# A minibinder against a CIA30 family protein

A methionine sits on a loop of our target, and side chains from two binder helices gather around it. The target is a CIA30 family protein from Catalimonadaceae, possibly just one domain of it. Every structure here is a model, and every verdict on binding is computed from such models, not measured.

The target: MDNDFFFLSNPQYQADWKCINDTIMGGISKSTAYQNHNNHLEWSGELSLKNNGGFASVRYEILPTINLQAYQGLSIVIIGDNKSYKLNLANQLTPKSPRFQARFHSCTTEQIVHIPFLELEASIRGRKVEESFDPSRISMVGFLISEQQEGPFHLTVKSIKPYVQ

Our starting minibinder, 69 residues long: FKNFSDIMSEAELQEFLSKLEDLAEKNGVTLTDEQKEQFVEGYVIASTWGGLDMDKILKKLMKHYLKNQ

Backbone model:
Amino acid sequence: MDNDFFFLSNPQYQADWKCINDTIMGGISKSTAYQNHNNHLEWSGELSLKNNGGFASVRYEILPTINLQAYQGLSIVIIGDNKSYKLNLANQLTPKSPRFQARFHSCTTEQIVHIPFLELEASIRGRKVEESFDPSRISMVGFLISEQQEGPFHLTVKSIKPYVQ
Amino acid sequence: FKNFSDIMSEAELQEFLSKLEDLAEKNGVTLTDEQKEQFVEGYVIASTWGGLDMDKILKKLMKHYLKNQ
């Protein structure tokens, strides 16, 4: 069964990864994202605390939405830089709707990160809320770096696949 | 003034605007409706993607505004 619902291993598909960084607040953090020759997401840049900044993010808006109701979570194959990141999921794209996040720590070698849907924390624009992630309707996947981790960063995402235990 | 009802509740909008007006007064600034709209738009982007809370974002937006006067 082909579990590549996010199309990261399909060379004929290019997700429209968009970066959103702290420039709206006057920050100067930078990042770029592209899919390389193996169709892996390469997300890199520099996080700066200058001018009251301190975040960089990348996201892919999924249309049509993905239904992973049969699964318990995501397995993400990454190569990082010893910095911590957050996985960011959404059921709806509007700012009124919650974002569902989980923090993970990266290594400099390839690793698999398992993120159960039940462990995702919901928030609406920075306020924690008591809502459960709906795996039957996934409209966005993304990553965030912040937590004052100033300097160069690089996260390679080789695959995002659902799992059952 | 723009309609933000598709983006946030009226209660959240009024909370942000009240805090913005208080902070502007403390800094000796009078904001036009257009400037207040820009602050709301910045808050929406930063809170949606940056994981920061309203108070932190408001202070950062005000500092950015004052630097560019």
């Amino acid at each position: 069964m082909d579990n590549d619902f996010f199309f990261l291993s399909n060379p004929q598909y290019q997700a429209d990864w968009k970066c959103i960084n702290d420039t709206i607040m006057g920050g100067i953090s930078k990042s770029t994202a592209y899919q390389n020759h193996n169709n892996h997401l390469e997300w890199s840049g520099e996080l700066s605390l200058k001018n009251n900044g301190g975040f960089a993010s990348v996201r892919y808006e999924i249309l049509p939405t993905i239904n992973l109701q049969a699964y318990q979570g995501l397995s993400i194959v990454i190569i990082g830089d010893n910095k911590s990141y957050k996985l960011n999921l959404a059921n709806q794209l509007t700012p009124k709707s919650p974002r569902f996040q989980a923090r993970f720590h990266s290594c400099t070698t390839e690793q698999i990160v398992h993120i159960p849907f039940l462990e995702l924390e919901a928030s609406i624009r920075g306020r924690k809320v008591e809502e459960s992630f709906d795996p039957s309707r996934i409209s966005m996947v993304g990553f965030l770096i912040s937590e004052q981790q100033e300097g160069p960063f690089h996260l390679t995402v080789k695959s995002i696949k659902p799992y059952v235990q | 003034f723009k309609n933000f009802s598709d983006i946030m509740s009226e209660a959240e909008l009024q909370e942000f605007l009240s805090k913005l007006e208080d902070l502007a007064e403390k800094n000796g600034v009078t904001l036009t409706d257009e400037q207040k709209e820009q602050f709301v738009e910045g808050y929406v982007i930063a809170s949606t993607w940056g994981g920061l809370d309203m108070d932190k974002i408001l202070k950062k937006l005000m500092k950015h505004y004052l630097k560019n006067q």

That methionine is the target's M25. Nearby, the binder's second helix reaches the target's strands, while its N-terminal loop and first helix meet the target's P95, K96, R125 and R127. We compare each mutant with the current lead, initially this starting design.

## Around the methionine and the neighboring strands

We begin with A46Y, K60Q and K63L. The binder's A46 and K60 lie against target M25, K60 and K63 touch target N52, and K60 also hydrogen-bonds to the N52 backbone. The mutant is predicted to bind far worse and has no reliable pose. Tyrosine may be too bulky for alanine's place, though the lysine substitutions could also matter.

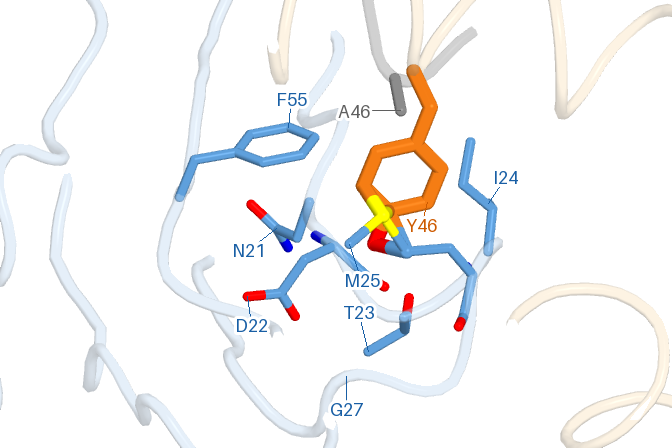
A46Y near target I24, M25 and F55, with the old side chain gray, the new one orange and target residues blue. In every panel, a dashed line is a polar contact in that particular model; the discussion ignores those that don't recur across predictions.

Next come S9E, E12I and G50A. The binder's S9 grazes target K96, E12 forms a salt bridge with target R125, and G50 skims target F55 and L144. This one ranks lower, and its placement is uncertain. Isoleucine cannot pair with arginine's charge, which is one plausible cost.

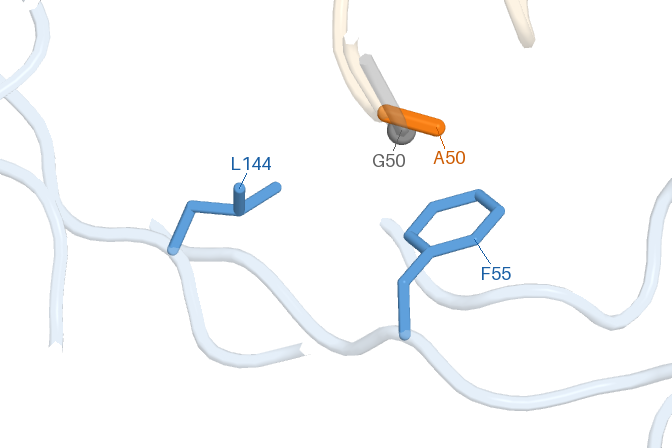
G50A beside target F55 and L144.

Now take W49Q and L52Q. The binder's W49 rests on target I20, R59 and M140, and L52 on target M25. The pair comes out far behind in the prediction, with no dependable pose. Polar glutamines probably cover these largely hydrophobic surfaces poorly.

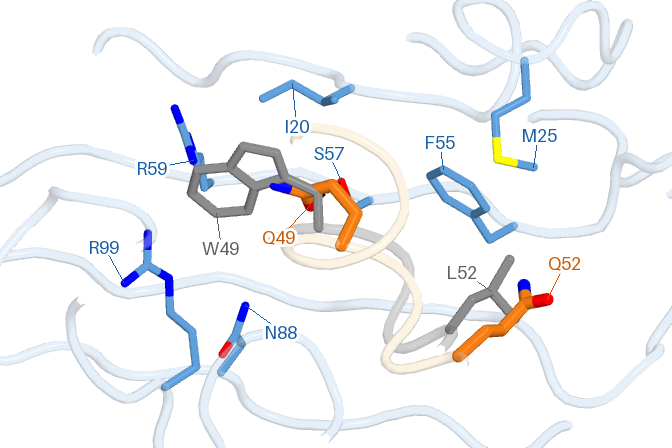
W49Q and L52Q near target I20, M25 and R59.

S9P with I45M alters a loop serine that brushes target K96 and a helix isoleucine lying on target I24. Predicted binding is worse. The model settles on no clear pose, so we can only suspect that proline constrains the loop or that flexible methionine fits less snugly.

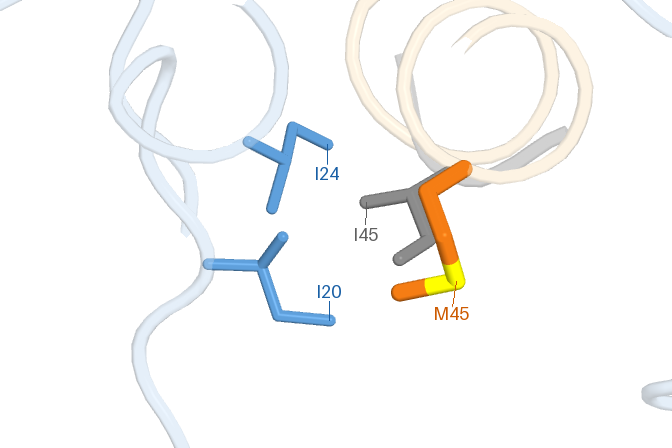
I45M with target I20 and I24.

In I7R with A46P, the original isoleucine touches target P95 and makes backbone hydrogen bonds to target K96 and R125, while the alanine meets target M25. The mutant ranks far lower and cannot be placed reliably. Proline may disrupt the second helix, and arginine brings positive charge toward an already positive patch.

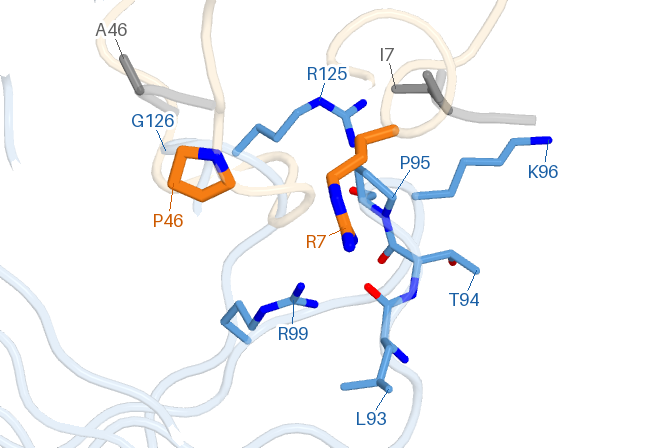
I7R and A46P, laid onto the earlier design's pose, with target P95, K96 and R125.

A46Y and G50L enlarge two small residues, one against target M25 and one just reaching target F55 and L144. The prediction puts them far behind, without a trustworthy pose. Both mutants carrying Y46 fare badly, so crowding there is plausible, and leucine at 50 cannot be judged separately.

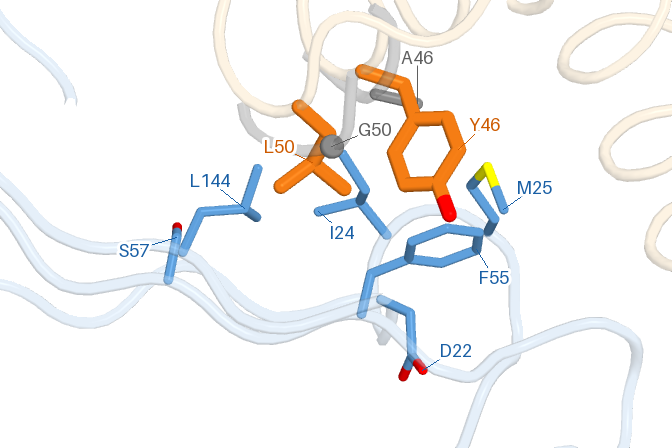
A46Y and G50L near target M25, F55 and L144.

Consider S5I, L52M and L61F. The serine hydrogen-bonds to the backbone of target K96, and both leucines touch target M25. This mutant is predicted to bind worse, and its pose is unresolved. The new side chains around M25 are still hydrophobic, so shape may matter too, unless the cost lies at position 5.

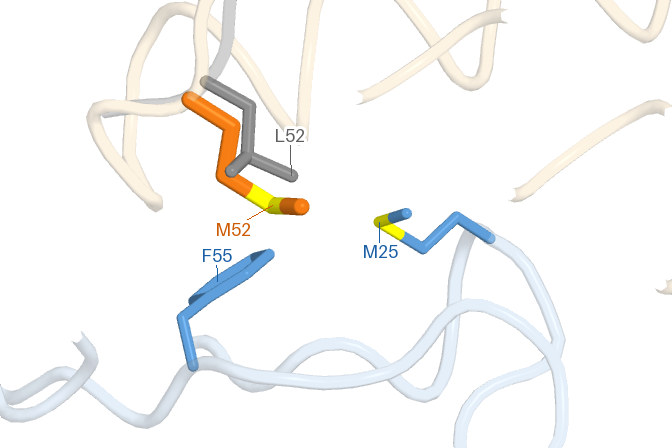
L52M beside target M25 and F55.

M8L and L61D replace a methionine in light contact with target K96 and R125 and a leucine lying on target M25. They rank far lower, with no convincing pose. A charged aspartate in that greasy cluster is the likelier culprit.

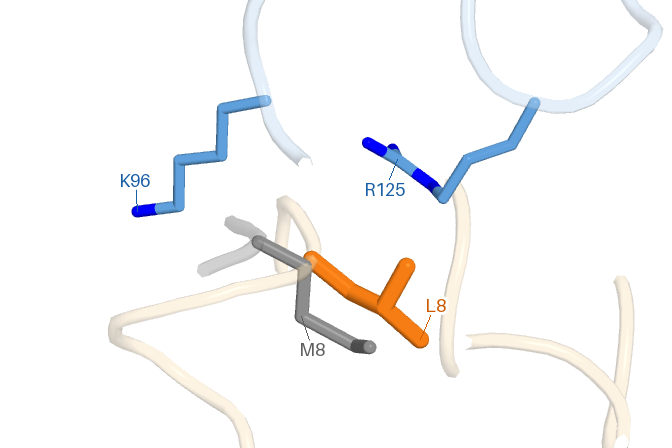
M8L near target K96 and R125.

Then we have T48N, G50F and H64N. The binder's T48 grazes target P95, R99 and R125, G50 skims target F55 and L144, and H64 touches target M25 and G26. The mutant comes out far ahead in the prediction and becomes the current lead, carrying all three substitutions forward.

F50 now spreads across target I20, N21, D22, I24, M25, F55 and L144. Binder N48 contacts target P95 and hydrogen-bonds to target R99, N64 keeps the histidine's partners, and L52 gains target F55. The phenyl ring seems to fill a hollow that glycine left empty, although this mutant cannot apportion the credit.

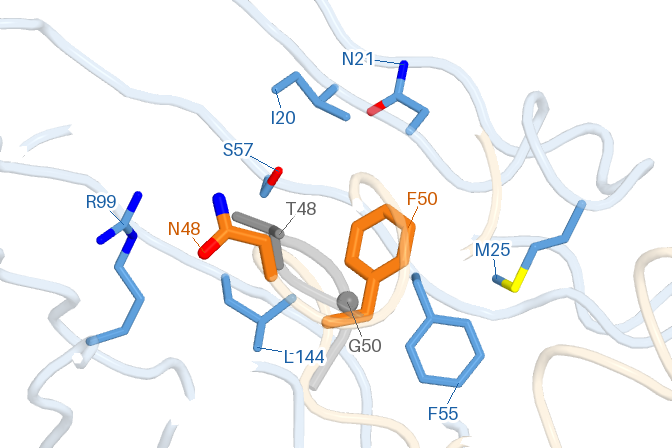
G50F and T48N with target I20, M25, F55, R99 and L144.

On this lead we try D6E, S47N and K60S. The binder's D6 hydrogen-bonds to the backbone of target T94, S47 touches target R125, and K60 lies along target M25 and N52, bonding to the N52 backbone. Predicted binding is far worse, and no pose is secure. Serine is probably too short to stand in for lysine, though either other substitution may contribute.

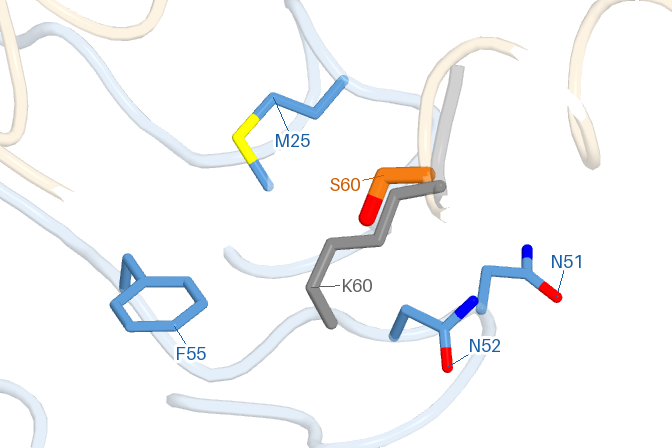
K60S near target M25, N52 and F55.

D6E, I7L and F50G change the aspartate bonded to target T94, the isoleucine along target P95, K96 and R125, and the ring between target I20, M25 and F55. The mutant ranks far lower and lacks a reliable pose. Emptying the hollow is a likely cause, but D6E also features in the previous loss.

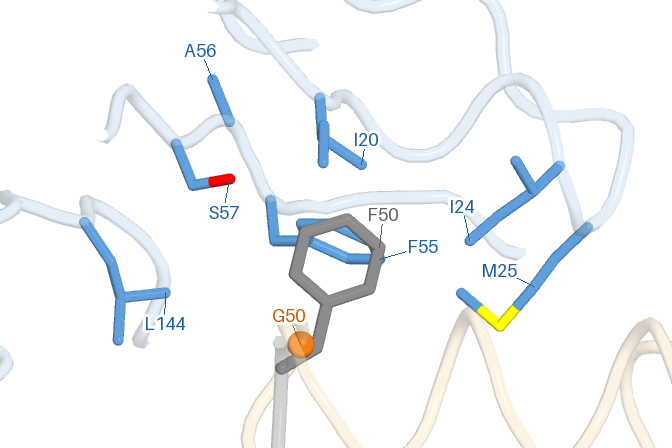
F50G with target I20, M25, F55 and L144.

## Along the lysine and the arginines

S5D and I7L both sit in the binder's N-terminal loop. S5 bonds to the backbone of target K96, while I7 touches target P95 and makes backbone bonds with target K96 and R125. The pair is predicted to bind better, and both substitutions join the current lead.

D5 keeps the serine's bond. L7 keeps its contacts with P95 and R125 but loses the K96 bond, so the contacts do not explain the gain. Perhaps aspartate's negative charge suits this positive region.

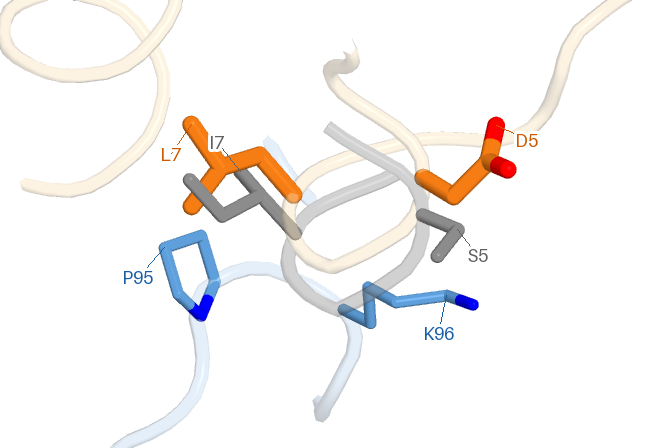
I7L and S5D beside target P95 and K96.

E12D shortens the glutamate paired with target R125, and L58I alters a third-helix residue with no steady target contact. Together they come out behind in the prediction. D12 pairs with both target R125 and R127, and binder Y43 gains contact with R125, but L7 loses its backbone bond to that arginine. The shorter acid may shift R125, or branched isoleucine may unsettle its helix.

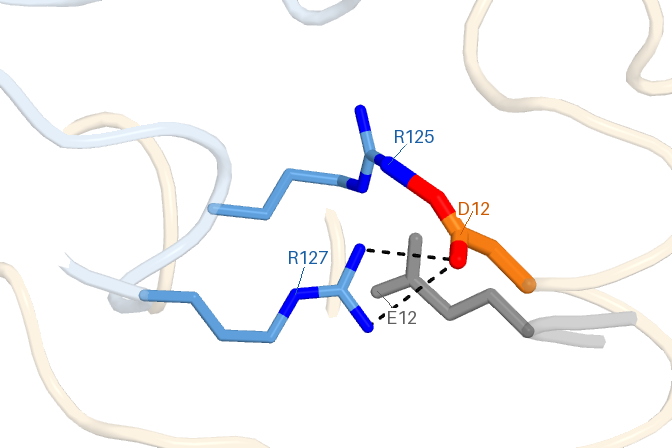
E12D with target R125 and R127.

Now E12D and L58I return with F1M. Of the original residues, only E12 holds the target steadily, through R125. This mutant also ranks below the lead. D12 pairs with R125 alone, binder Y43 again meets it, and L7 again loses its bond. M1 makes no steady contact and offers no rescue.

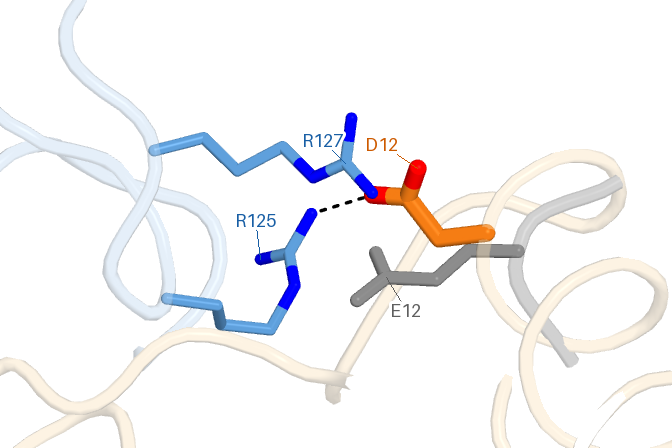
E12D near target R125 and R127 in the mutant that includes F1M.

M8I and N48T replace a methionine brushing target K96 and R125 and the asparagine that touches target P95 and bonds to target R99. The prediction is about level, so the lead stays. I8 settles on R125 and binder F50 gains target A56, while the R99 bond and L7's bond to R125 disappear. Either the changes offset each other, or N48 contributes little to the earlier gain.

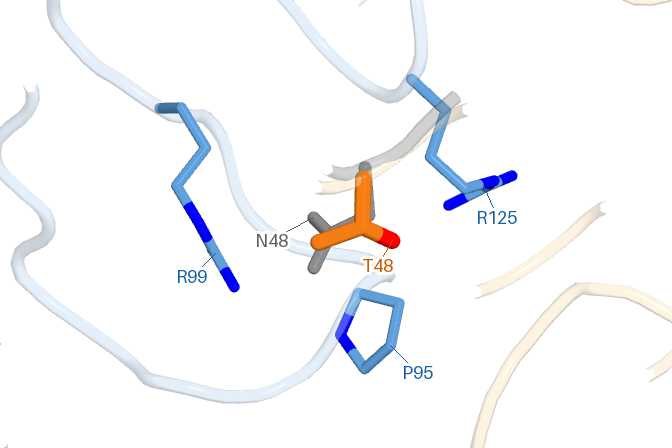
N48T with target P95, R99 and R125.

## Across the hollow and the flanking loops

Take L7I, F50W and L52V. The binder's L7 meets target P95 and R125, F50 occupies the hollow, and L52 lies on target M25 and F55. The mutant is predicted to bind far worse, with no dependable pose. Since earlier leads accommodate I7, suspicion falls on an oversized tryptophan or a valine that falls short.

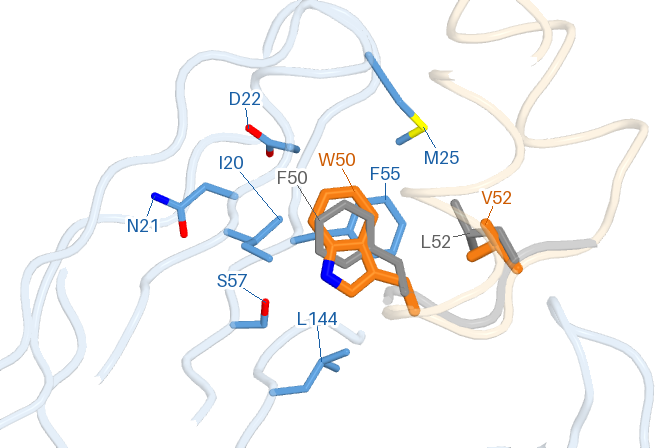
F50W and L52V near target I20, M25, F55 and L144.

L7M, M8Q and M54Q change the leucine on target P95 and R125, a methionine grazing target K96 and R125, and another grazing target R127. The result ranks far lower. M7 only brushes K96 and R125, Q8 meets target I124, and Q54 has no steady partner. Binder D6 takes over the P95 contact and the R125 bond, suggesting that the loop has slipped into a less favorable position.

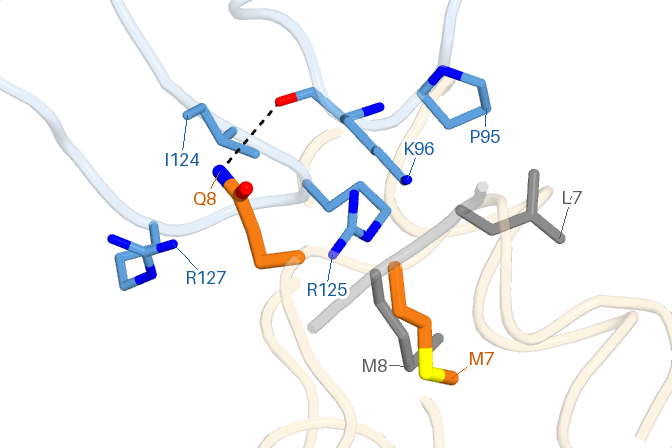
M8Q and L7M with target P95, K96, I124 and R125.

With D6Y, E12W and G42L, we replace an aspartate lightly touching target T94 and K96, the glutamate paired with target R125, and a glycine skimming target I24. The mutant comes out far behind in the prediction.

W12 lies on target P95 and R125, and binder Y43 and N48 gain packing against target R125 and R99 respectively. Y6 finds no steady partner, and L42 only grazes I24. The salt bridge is gone, as are D5's bond to target K96 and L7's hold on P95 and R125. Tryptophan may be displacing the binder's loop.

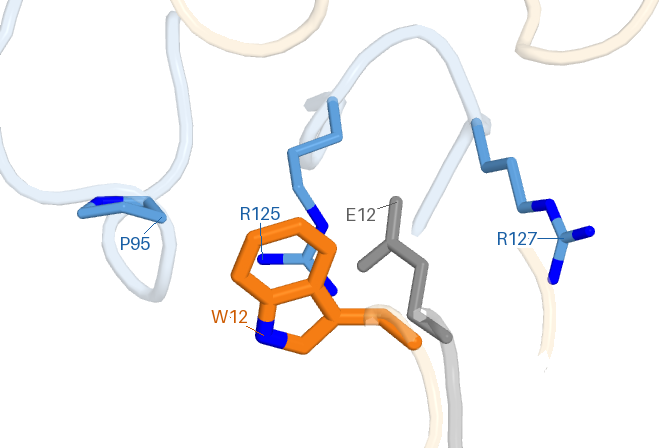
E12W beside target P95, R125 and R127.

F50G and L52I alter the ring in the hollow and the leucine on target M25 and F55. Predicted binding is far worse. I52 keeps both partners, but G50 merely skims target F55 and L144, and binder N64 trades packing on M25 for a bond to its backbone. Both mutants that remove the ring fall far behind, supporting the inference that it matters greatly.

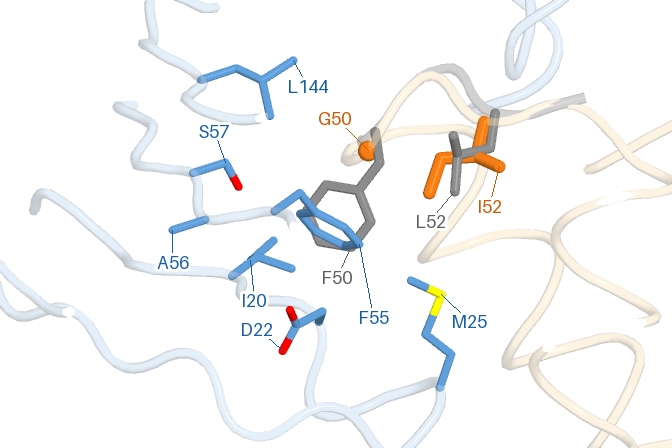
F50G and L52I with target I20, M25, F55 and L144.

## What this target asks of a binder

The best design carries S5D, I7L, T48N, G50F and H64N. It has a confidently modeled interface and is predicted to bind far better than the start.

Its sequence: FKNFDDLMSEAELQEFLSKLEDLAEKNGVTLTDEQKEQFVEGYVIASNWFGLDMDKILKKLMKNYLKNQ

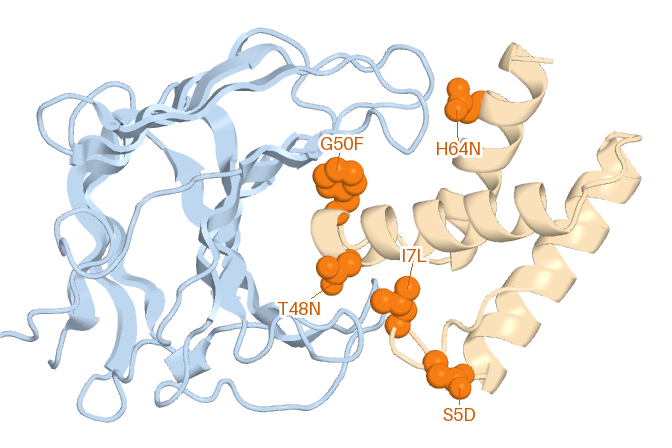
The whole final complex, target pale blue and binder pale orange, with side chains that differ from the start as orange spheres.

The predictions favor an aromatic pair on the second helix: F50 in the hollow lined by target I20, M25, F55 and L144, and W49 over target I20, R59 and M140. Around target M25, they favor a small A46, leucines at 52 and 61, and a long K60 that reaches the backbone of target N52.

By the target's lysine and arginines, they favor D5 near K96, L7 against P95 with its backbone bonded to R125, and a glutamate at 12 for the salt bridge. Position 48 appears more forgiving.

Because substitutions come in groups, the warnings are inferences too. The predictions argue against emptying or overfilling the hollow, putting tyrosine or proline at 46, making positions 49, 52 or 61 polar, and adding contacts that displace the binder's N-terminal loop.